# Designing a minibinder for argininosuccinate lyase

The target is argininosuccinate lyase from Caenimonas koreensis, or possibly one domain of it. Its binding site spans several strands and their neighbouring loops, mixing aromatic, aliphatic and charged side chains.

Target sequence: MLLAALLPIANTAVAGDADFVLSNRTGYDIESVFVVPTKQKNWGKDHLGDGILANGKSRKISFDKQSTNCVYDIAIHWVGYDSSHDRSWERIDLCAIHKISLYYNEKTDVTTMKAE

Starting minibinder, 93 residues: VALSPALLKLLKLLRRRLRAGRYLGENASFDEDGDLVFTERKFDPNADPNDGTKQGWWQAMQAKYTSEGSPEFRARRARKRAKSKTAPPPAAQ

In silico complex, binder last:
């Protein structure tokens, strides 16, 4: 058996399959999540609708199946905190990354978005 | 099915190698375990709300989180806050 290293590129991630799961592991509840194409000039809709993404929970975020966009910006707003605590992350290839987790370090006040 | 520590490490290293070419700019880095981490950004509180950018749009929208939102928007926020265990008390604002 040869080094089976390196030819199974047959997993063609379908262009435009940007659906992903967002997991909240920050210790704080999230009121709103916005996910839009990087080139879009507004933040569109809150993907949580009338719900929250509570600490310890996950939410699948889905896009129009006719969309071909892969690169998105993500922004969040925390329940009960003012806008000075809002955070964003840019140029995320959601056709390659389908599971994202959020962590928060209280000592540095940094929210970390990690691809899983 | 539980992964062995060695297999888990191998899978993380492979994942890091496959992702390295996509994220060499300022928006991401790799942590100590080889996982891809995106750079946190804050919103500019001084952004011009009318400049047609996402920073400006976000600034204009944040007024809705205070006193300028419609009654329906404020009711929705109140319902969300009632679902939360980590929100500060309303009087703390």

All structures and binding changes here are computed predictions, not laboratory measurements. Each step makes two replacements in the incumbent, the best binder so far.

## Step 1

Do lysine 42 to arginine and glutamine 62 to methionine reduce predicted affinity?

Result: No, it seems to increase, and both replacements join the incumbent.

In a binder loop, Arg42 stays near target Arg87 but adds a salt bridge and hydrogen bond to target Asp109. In helix 2, Met62 gives up glutamine's hydrogen bond to target Asp86 and lies against target His77, plausibly a good partner for a flexible, nonpolar chain. Either replacement could supply the gain.

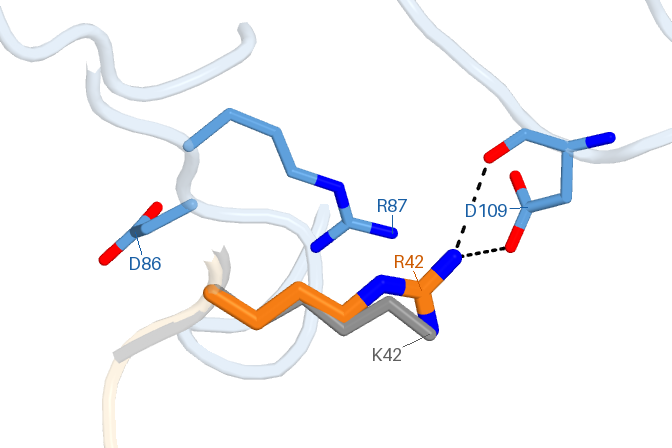
Lysine 42 (gray) to arginine (orange), with target Asp86, Arg87 and Asp109 in blue. Throughout, dashed lines are the polar contacts of just the one model drawn; some don't hold up in repeat predictions, and the text doesn't count them.

## Step 2

Is predicted binding preserved with glutamate 26 to valine and lysine 80 to arginine?

Result: No, it is reduced, and the incumbent stays.

Lys80, in binder helix 3, hydrogen-bonds to the backbones of target Glu31, Gly49 and Gly51. Arginine keeps only the Gly49 bond among these, though it retains a salt bridge to target Asp46 and adds a bond to target Ser32. Lysine's compact tip may fit this niche better. Binder loop residue 26 only grazes target Arg91 either way.

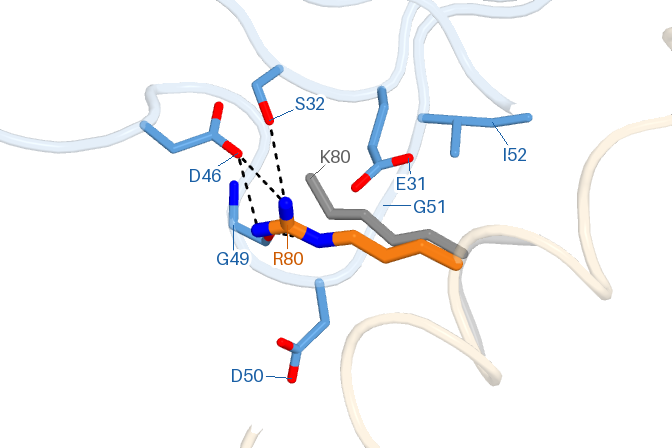
Lysine 80 to arginine, with target Glu31, Asp46, Gly49 and Gly51.

## Step 3

Do aspartate 31 to tyrosine and methionine 62 to arginine make a worse predicted binder than the incumbent?

Result: Yes, far worse, so neither is kept.

Tyr31, in binder strand 1, loses aspartate's salt bridge to target Lys114. Arg62 leaves target His77 and only brushes target Ser83 and Ser84. The lost charge pair, the lost packing or both could be responsible.

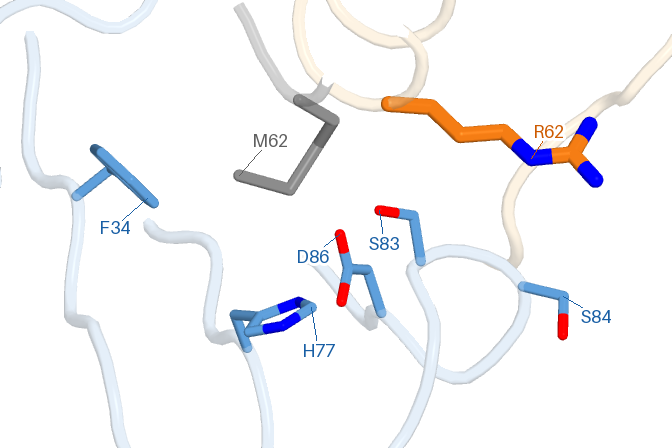
Methionine 62 to arginine, with target His77, Ser83 and Ser84.

## Step 4

Your budget covers only predicted improvements. Do lysine 83 to isoleucine and alanine 87 to glutamate qualify?

Result: They don't; modelled binding is about flat, and the incumbent stays.

Ile83, in binder helix 3, drops a hydrogen bond to target Asp50 but still rests on target Ile52. In the binder's tail, Glu87 loses alanine's contact with target Val79, while Pro89 gains one with target Tyr81. The lost contacts appear dispensable or compensated.

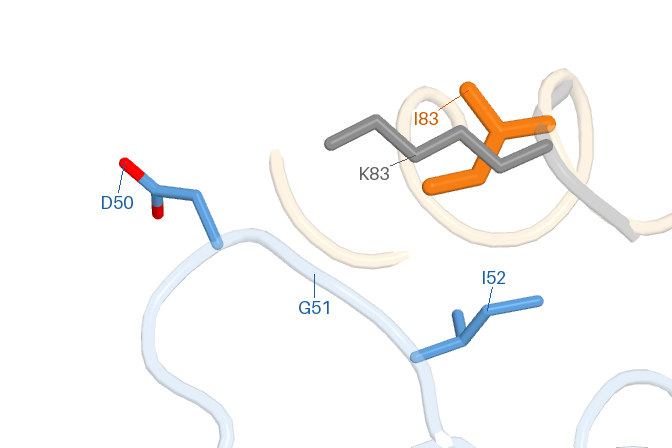
Lysine 83 to isoleucine, with target Asp50, Gly51 and Ile52.

## Step 5

What affinity change is expected from arginine 19 to lysine and arginine 42 to glutamine?

Result: None to speak of, so neither is adopted.

Residue 19, in binder helix 1, trades a hydrogen bond to target Glu116 for contact with target Ala96. Gln42 loses the links to target Asp109 but also removes a positive charge beside target Arg87. These effects may cancel.

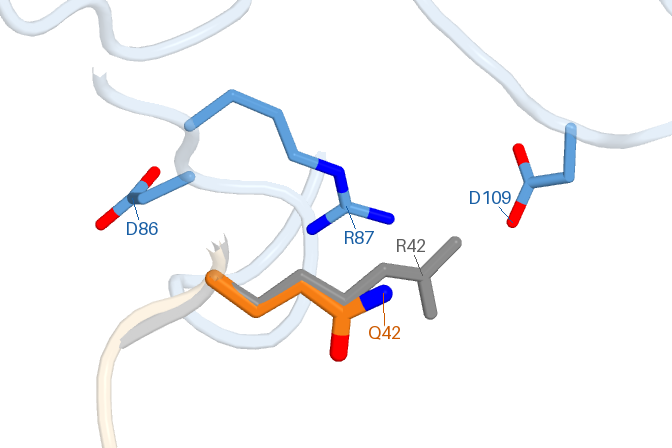
Arginine 42 to glutamine, with target Arg87 and Asp109.

## Step 6

Do lysine 54 to arginine and arginine 79 to alanine reduce predicted affinity?

Result: Yes, it seems to decrease, and both are dropped.

Arg54, in binder helix 2, keeps the salt bridge to target Asp73 but no longer nestles against that residue or target Lys41. Ala79, in helix 3, loses a salt bridge to target Asp50. Poorer fit or lost attraction could explain the decline.

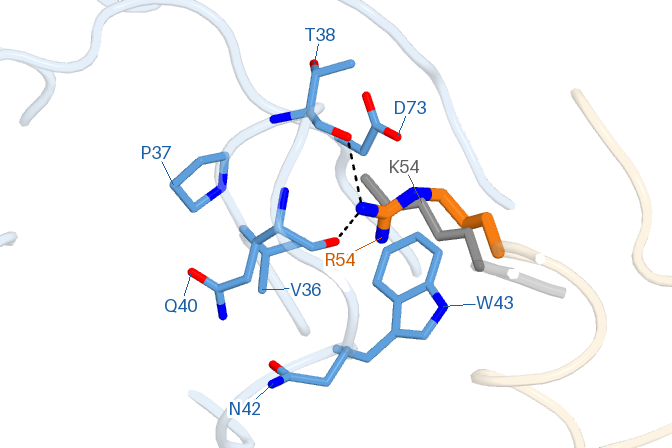
Lysine 54 to arginine, with target Thr38, Gln40, Trp43 and Asp73.

## Step 7

Is modelled binding preserved with tyrosine 23 to phenylalanine and phenylalanine 43 to tyrosine?

Result: No, it is reduced, and the incumbent stands.

Phe23, in binder helix 1, loses tyrosine's hydrogen bond to the backbone of target Asp93. Binder loop residue 43 leaves target Trp43, Ala75, Arg87 and Ser88, settling against target Ser83 and Asp86. Its original, partly nonpolar seat may not accommodate a hydroxyl.

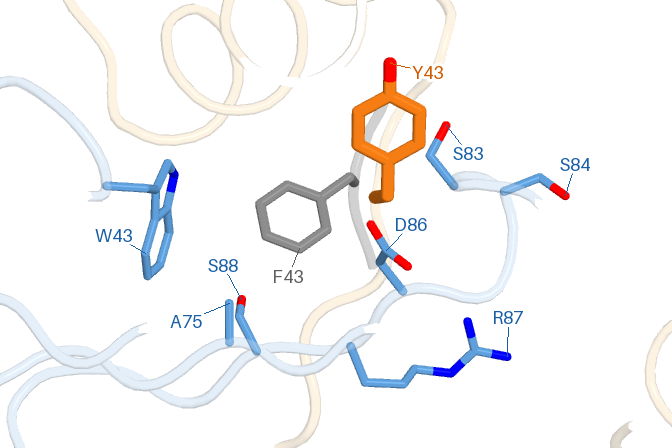
Phenylalanine 43 to tyrosine, with target Trp43, Ala75, Ser83 and Asp86.

## Step 8

Do arginine 19 to leucine and alanine 63 to arginine make a worse predicted binder than the incumbent?

Result: No, a better one, and both replacements carry forward.

Leu19 exchanges the hydrogen bond to target Glu116 for hydrophobic contact with target Ile97, a natural match for leucine. Arg63, in binder helix 2, makes no lasting target contact, though nearby Tyr65 now touches target Glu31. Leucine offers the more direct explanation, but its effect is not isolated.

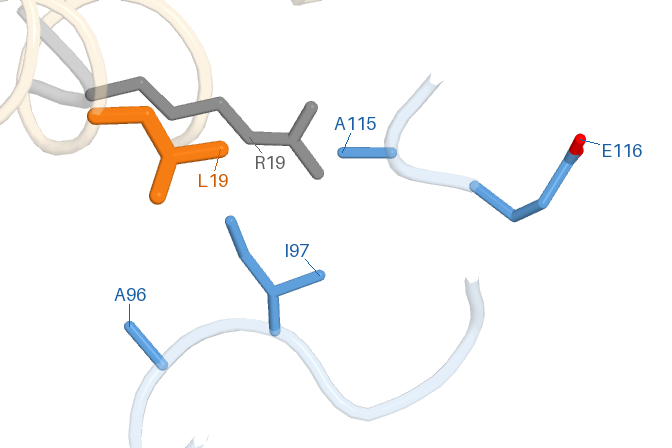
Arginine 19 to leucine, with target Ile97 and Glu116.

## Step 9

If only predicted gains earn a place, do arginine 42 to lysine and methionine 62 to tyrosine qualify?

Result: They don't; computed binding falls sharply.

Lys42 keeps the salt bridge to target Asp109 but loses the bond to its backbone. Tyr62 hydrogen-bonds to target His77, while binder Tyr65 loses its hold on target Glu31, Ser32 and His77. The new ring may gain its bond at a neighbour's expense.

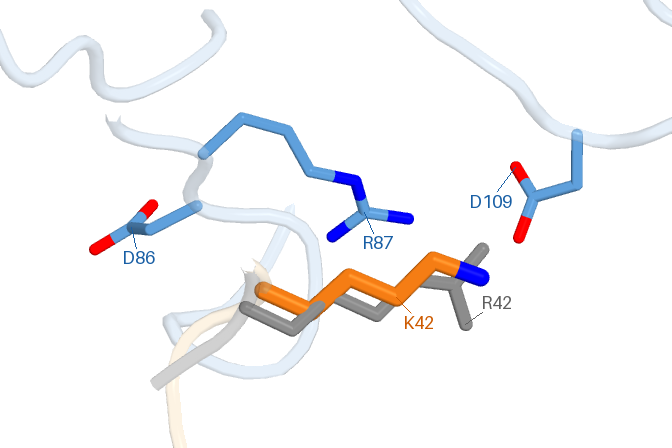
Arginine 42 to lysine, with target Arg87 and Asp109.

## Step 10

What affinity change is expected from leucine 36 to tryptophan and proline 88 to lysine?

Result: A large decrease, so the incumbent stays.

Trp36, in binder strand 2, keeps its backbone pairing with target Ala115 and reaches target Ile97, but binder Val37 loses target Thr112. In the tail, Lys88 abandons proline's seat on target Gly80 and Tyr81. Either a disturbed strand or a loosened tail could be costly.

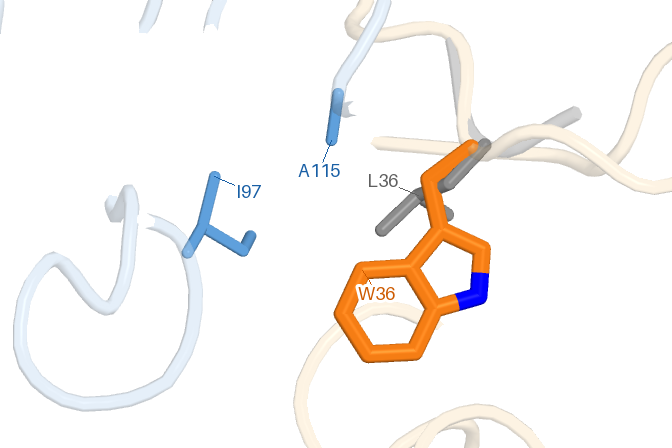
Leucine 36 to tryptophan, with target Ile97 and Ala115.

## Step 11

Do glutamate 40 to leucine and serine 84 to valine reduce predicted affinity?

Result: Yes, it seems to drop steeply, and neither is kept.

Both replacements strip polar groups from binder loops. Leu40 loses a salt bridge to target Arg87 and a hydrogen bond to target Thr111, while Val84 lacks the hydroxyl that bonds to target Asp29. Binder Arg42 also loses its salt bridge. Nonpolar contact apparently cannot make up the difference.

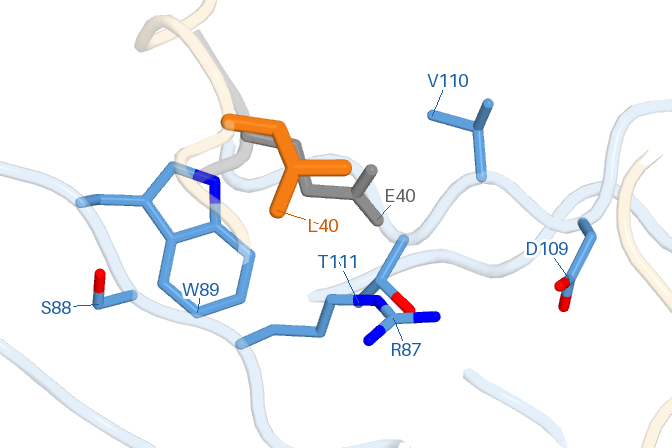
Glutamate 40 to leucine, with target Arg87, Trp89 and Thr111.

## Step 12

Is predicted binding preserved with leucine 19 to tyrosine and glutamate 40 to leucine?

Result: No, it is reduced, and the incumbent remains.

Tyr19 swaps packing against target Ile97 for a hydrogen bond to the backbone of target Ala96. Leu40 now lies broadly along the target's strands and pairs backbones with target Thr111, yet cannot balance the charge of target Arg87. Broader contact need not mean better chemistry.

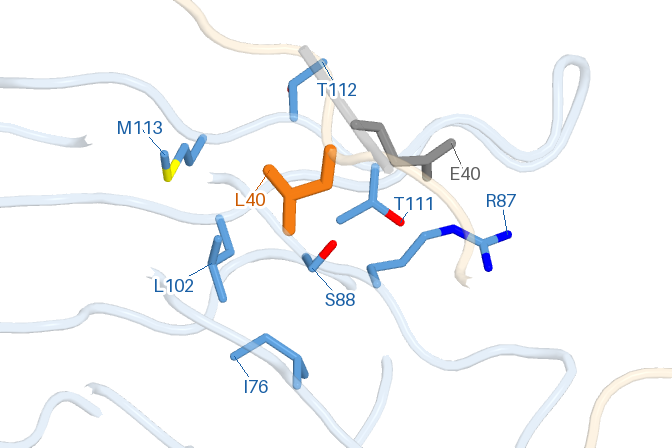
Glutamate 40 to leucine, with target Arg87, Thr111 and Met113.

## Step 13

Do phenylalanine 43 to leucine and tyrosine 65 to tryptophan make a worse predicted binder than the incumbent?

Result: Yes, it is worse, and both are set aside.

Leu43 stays against target Asp86 through Ser88 but no longer reaches target Trp43 or Ala75. Trp65 loses tyrosine's hydrogen bond to target Ser32 and its packing with target Glu31 and His77. One replacement may be too small, the other too bulky.

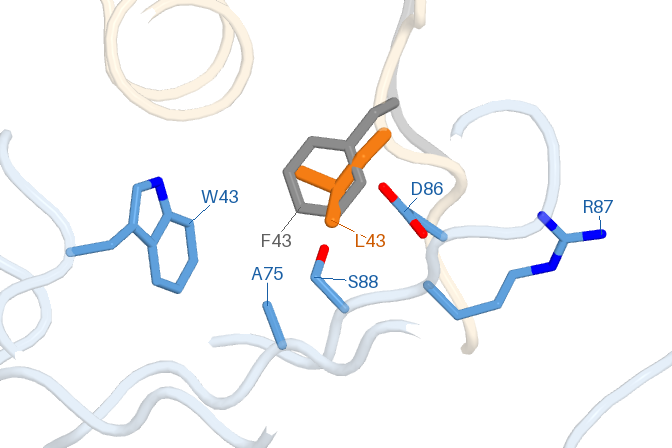
Phenylalanine 43 to leucine, with target Trp43, Ala75 and Asp86.

## Step 14

On a budget reserved for predicted gains, do leucine 19 to tyrosine and lysine 83 to asparagine qualify?

Result: They don't; modelled binding goes far down.

Tyr19 only skims target Ala96 and Ile97, and binder Arg22 and Tyr23 lose their polar links to target Asp93. Asn83 loses the bond to target Asp50 and, unlike the earlier isoleucine, scarcely reaches target Ile52. Both positions may benefit from aliphatic contact.

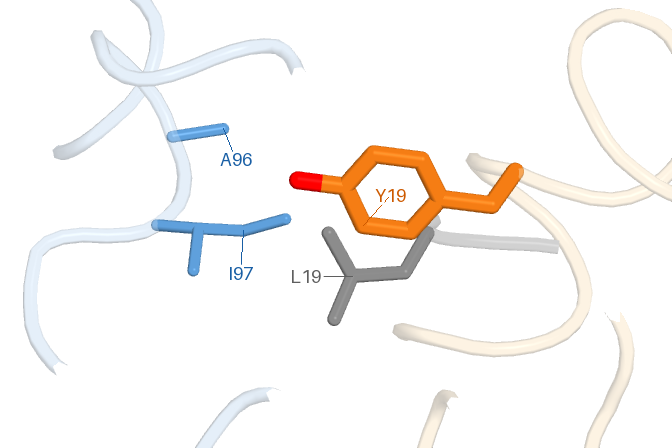
Leucine 19 to tyrosine, with target Ala96 and Ile97.

## Step 15

What affinity change is expected from aspartate 35 to methionine and proline 88 to valine?

Result: A decrease, so neither is adopted.

Residue 35, in binder strand 2, shifts from target Lys114 to target Glu116, and a negative charge disappears from beside that lysine. Val88 loses target Gly80 and only grazes target Tyr81, suggesting that nonpolar character alone cannot substitute for proline's ring.

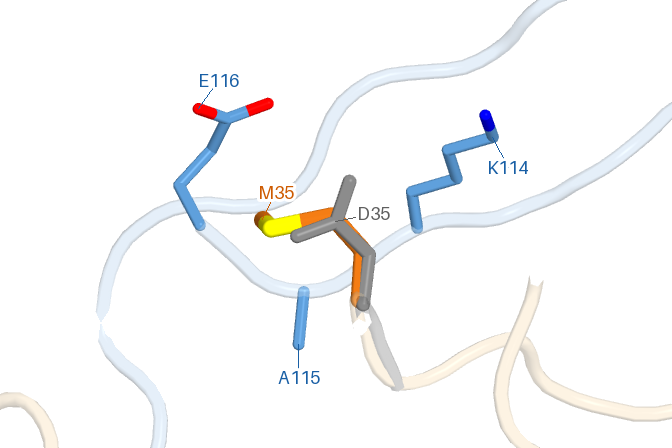
Aspartate 35 to methionine, with target Lys114, Ala115 and Glu116.

## Step 16

Do arginine 22 to glycine and phenylalanine 43 to leucine reduce predicted affinity?

Result: Yes, it seems to decrease, and the incumbent holds.

Gly22 removes a salt bridge to target Asp93 and may loosen binder helix 1, where Tyr23 also loses its bond to that residue. Leu43 again falls short of target Trp43 and Ala75, consistent with a preference for phenylalanine.

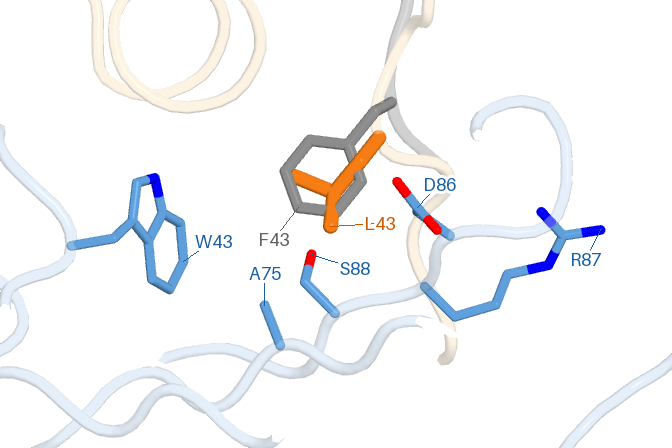
Phenylalanine 43 to leucine, with target Trp43, Ala75 and Arg87.

## Step 17

Is computed binding preserved with tryptophan 57 to alanine and proline 88 to arginine?

Result: No, it is reduced, and neither is kept.

Ala57, in binder helix 2, lacks the broad ring that covers target Lys41 and Asn42. Arg88 finds no stable partner, and binder Arg81 and Lys85 lose their contacts with target Val79 and Asp29, respectively. Lost surface and a looser tail may both contribute.

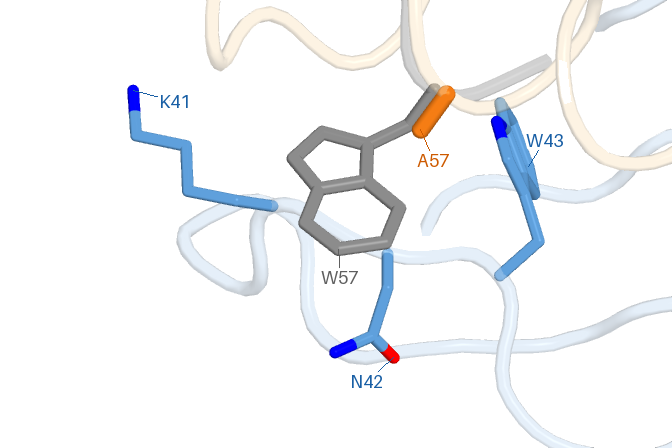
Tryptophan 57 to alanine, with target Lys41, Asn42 and Trp43.

## What this target wants

The best design comes from step 8 and is predicted to bind far better than the start. It carries arginine 19 to leucine, lysine 42 to arginine, glutamine 62 to methionine and alanine 63 to arginine.

Final sequence: VALSPALLKLLKLLRRRLLAGRYLGENASFDEDGDLVFTERRFDPNADPNDGTKQGWWQAMMRKYTSEGSPEFRARRARKRAKSKTAPPPAAQ

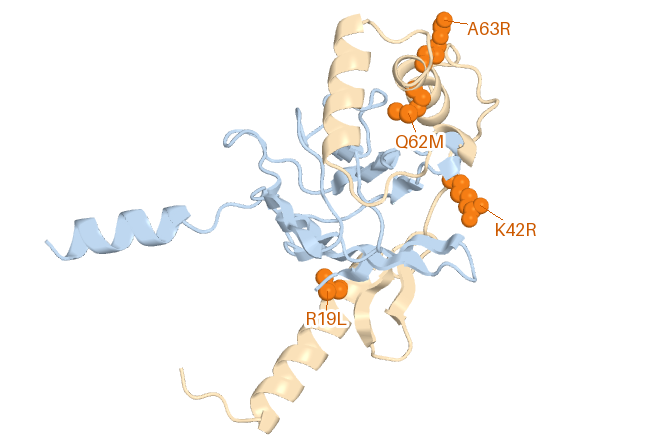
The final complex, with the target pale blue, the binder pale orange and side chains that differ from the start as orange spheres.

Because replacements come in pairs, preferences at single positions are inferences. The modelled interface includes a binder strand whose Leu36 and Phe38 pair backbones with target Ala115 and Met113. Around it, the predictions favor closely fitting, largely nonpolar binder side chains: Leu19 on target Ile97, Phe43 on target Trp43 and Ala75, Trp57 on target Lys41 and Asn42, Met62 and Tyr65 on target His77, and Pro88 on target Gly80 and Tyr81.

They also favor matched polar partners: Arg22 and Tyr23 for target Asp93, Asp31 for target Lys114, Glu40 for target Arg87, Lys54 for target Asp73, Lys80 for target Asp46, and Ser84 for target Asp29. Binder positions 42 and 83 appear to tolerate glutamine and isoleucine, respectively.

The predictions argue against trading those polar partners for hydrophobic ones, swapping Lys54 or Lys80 for arginine, introducing bulkier aromatic side chains at 19, 36, 62 or 65, and replacing Phe43 or Pro88.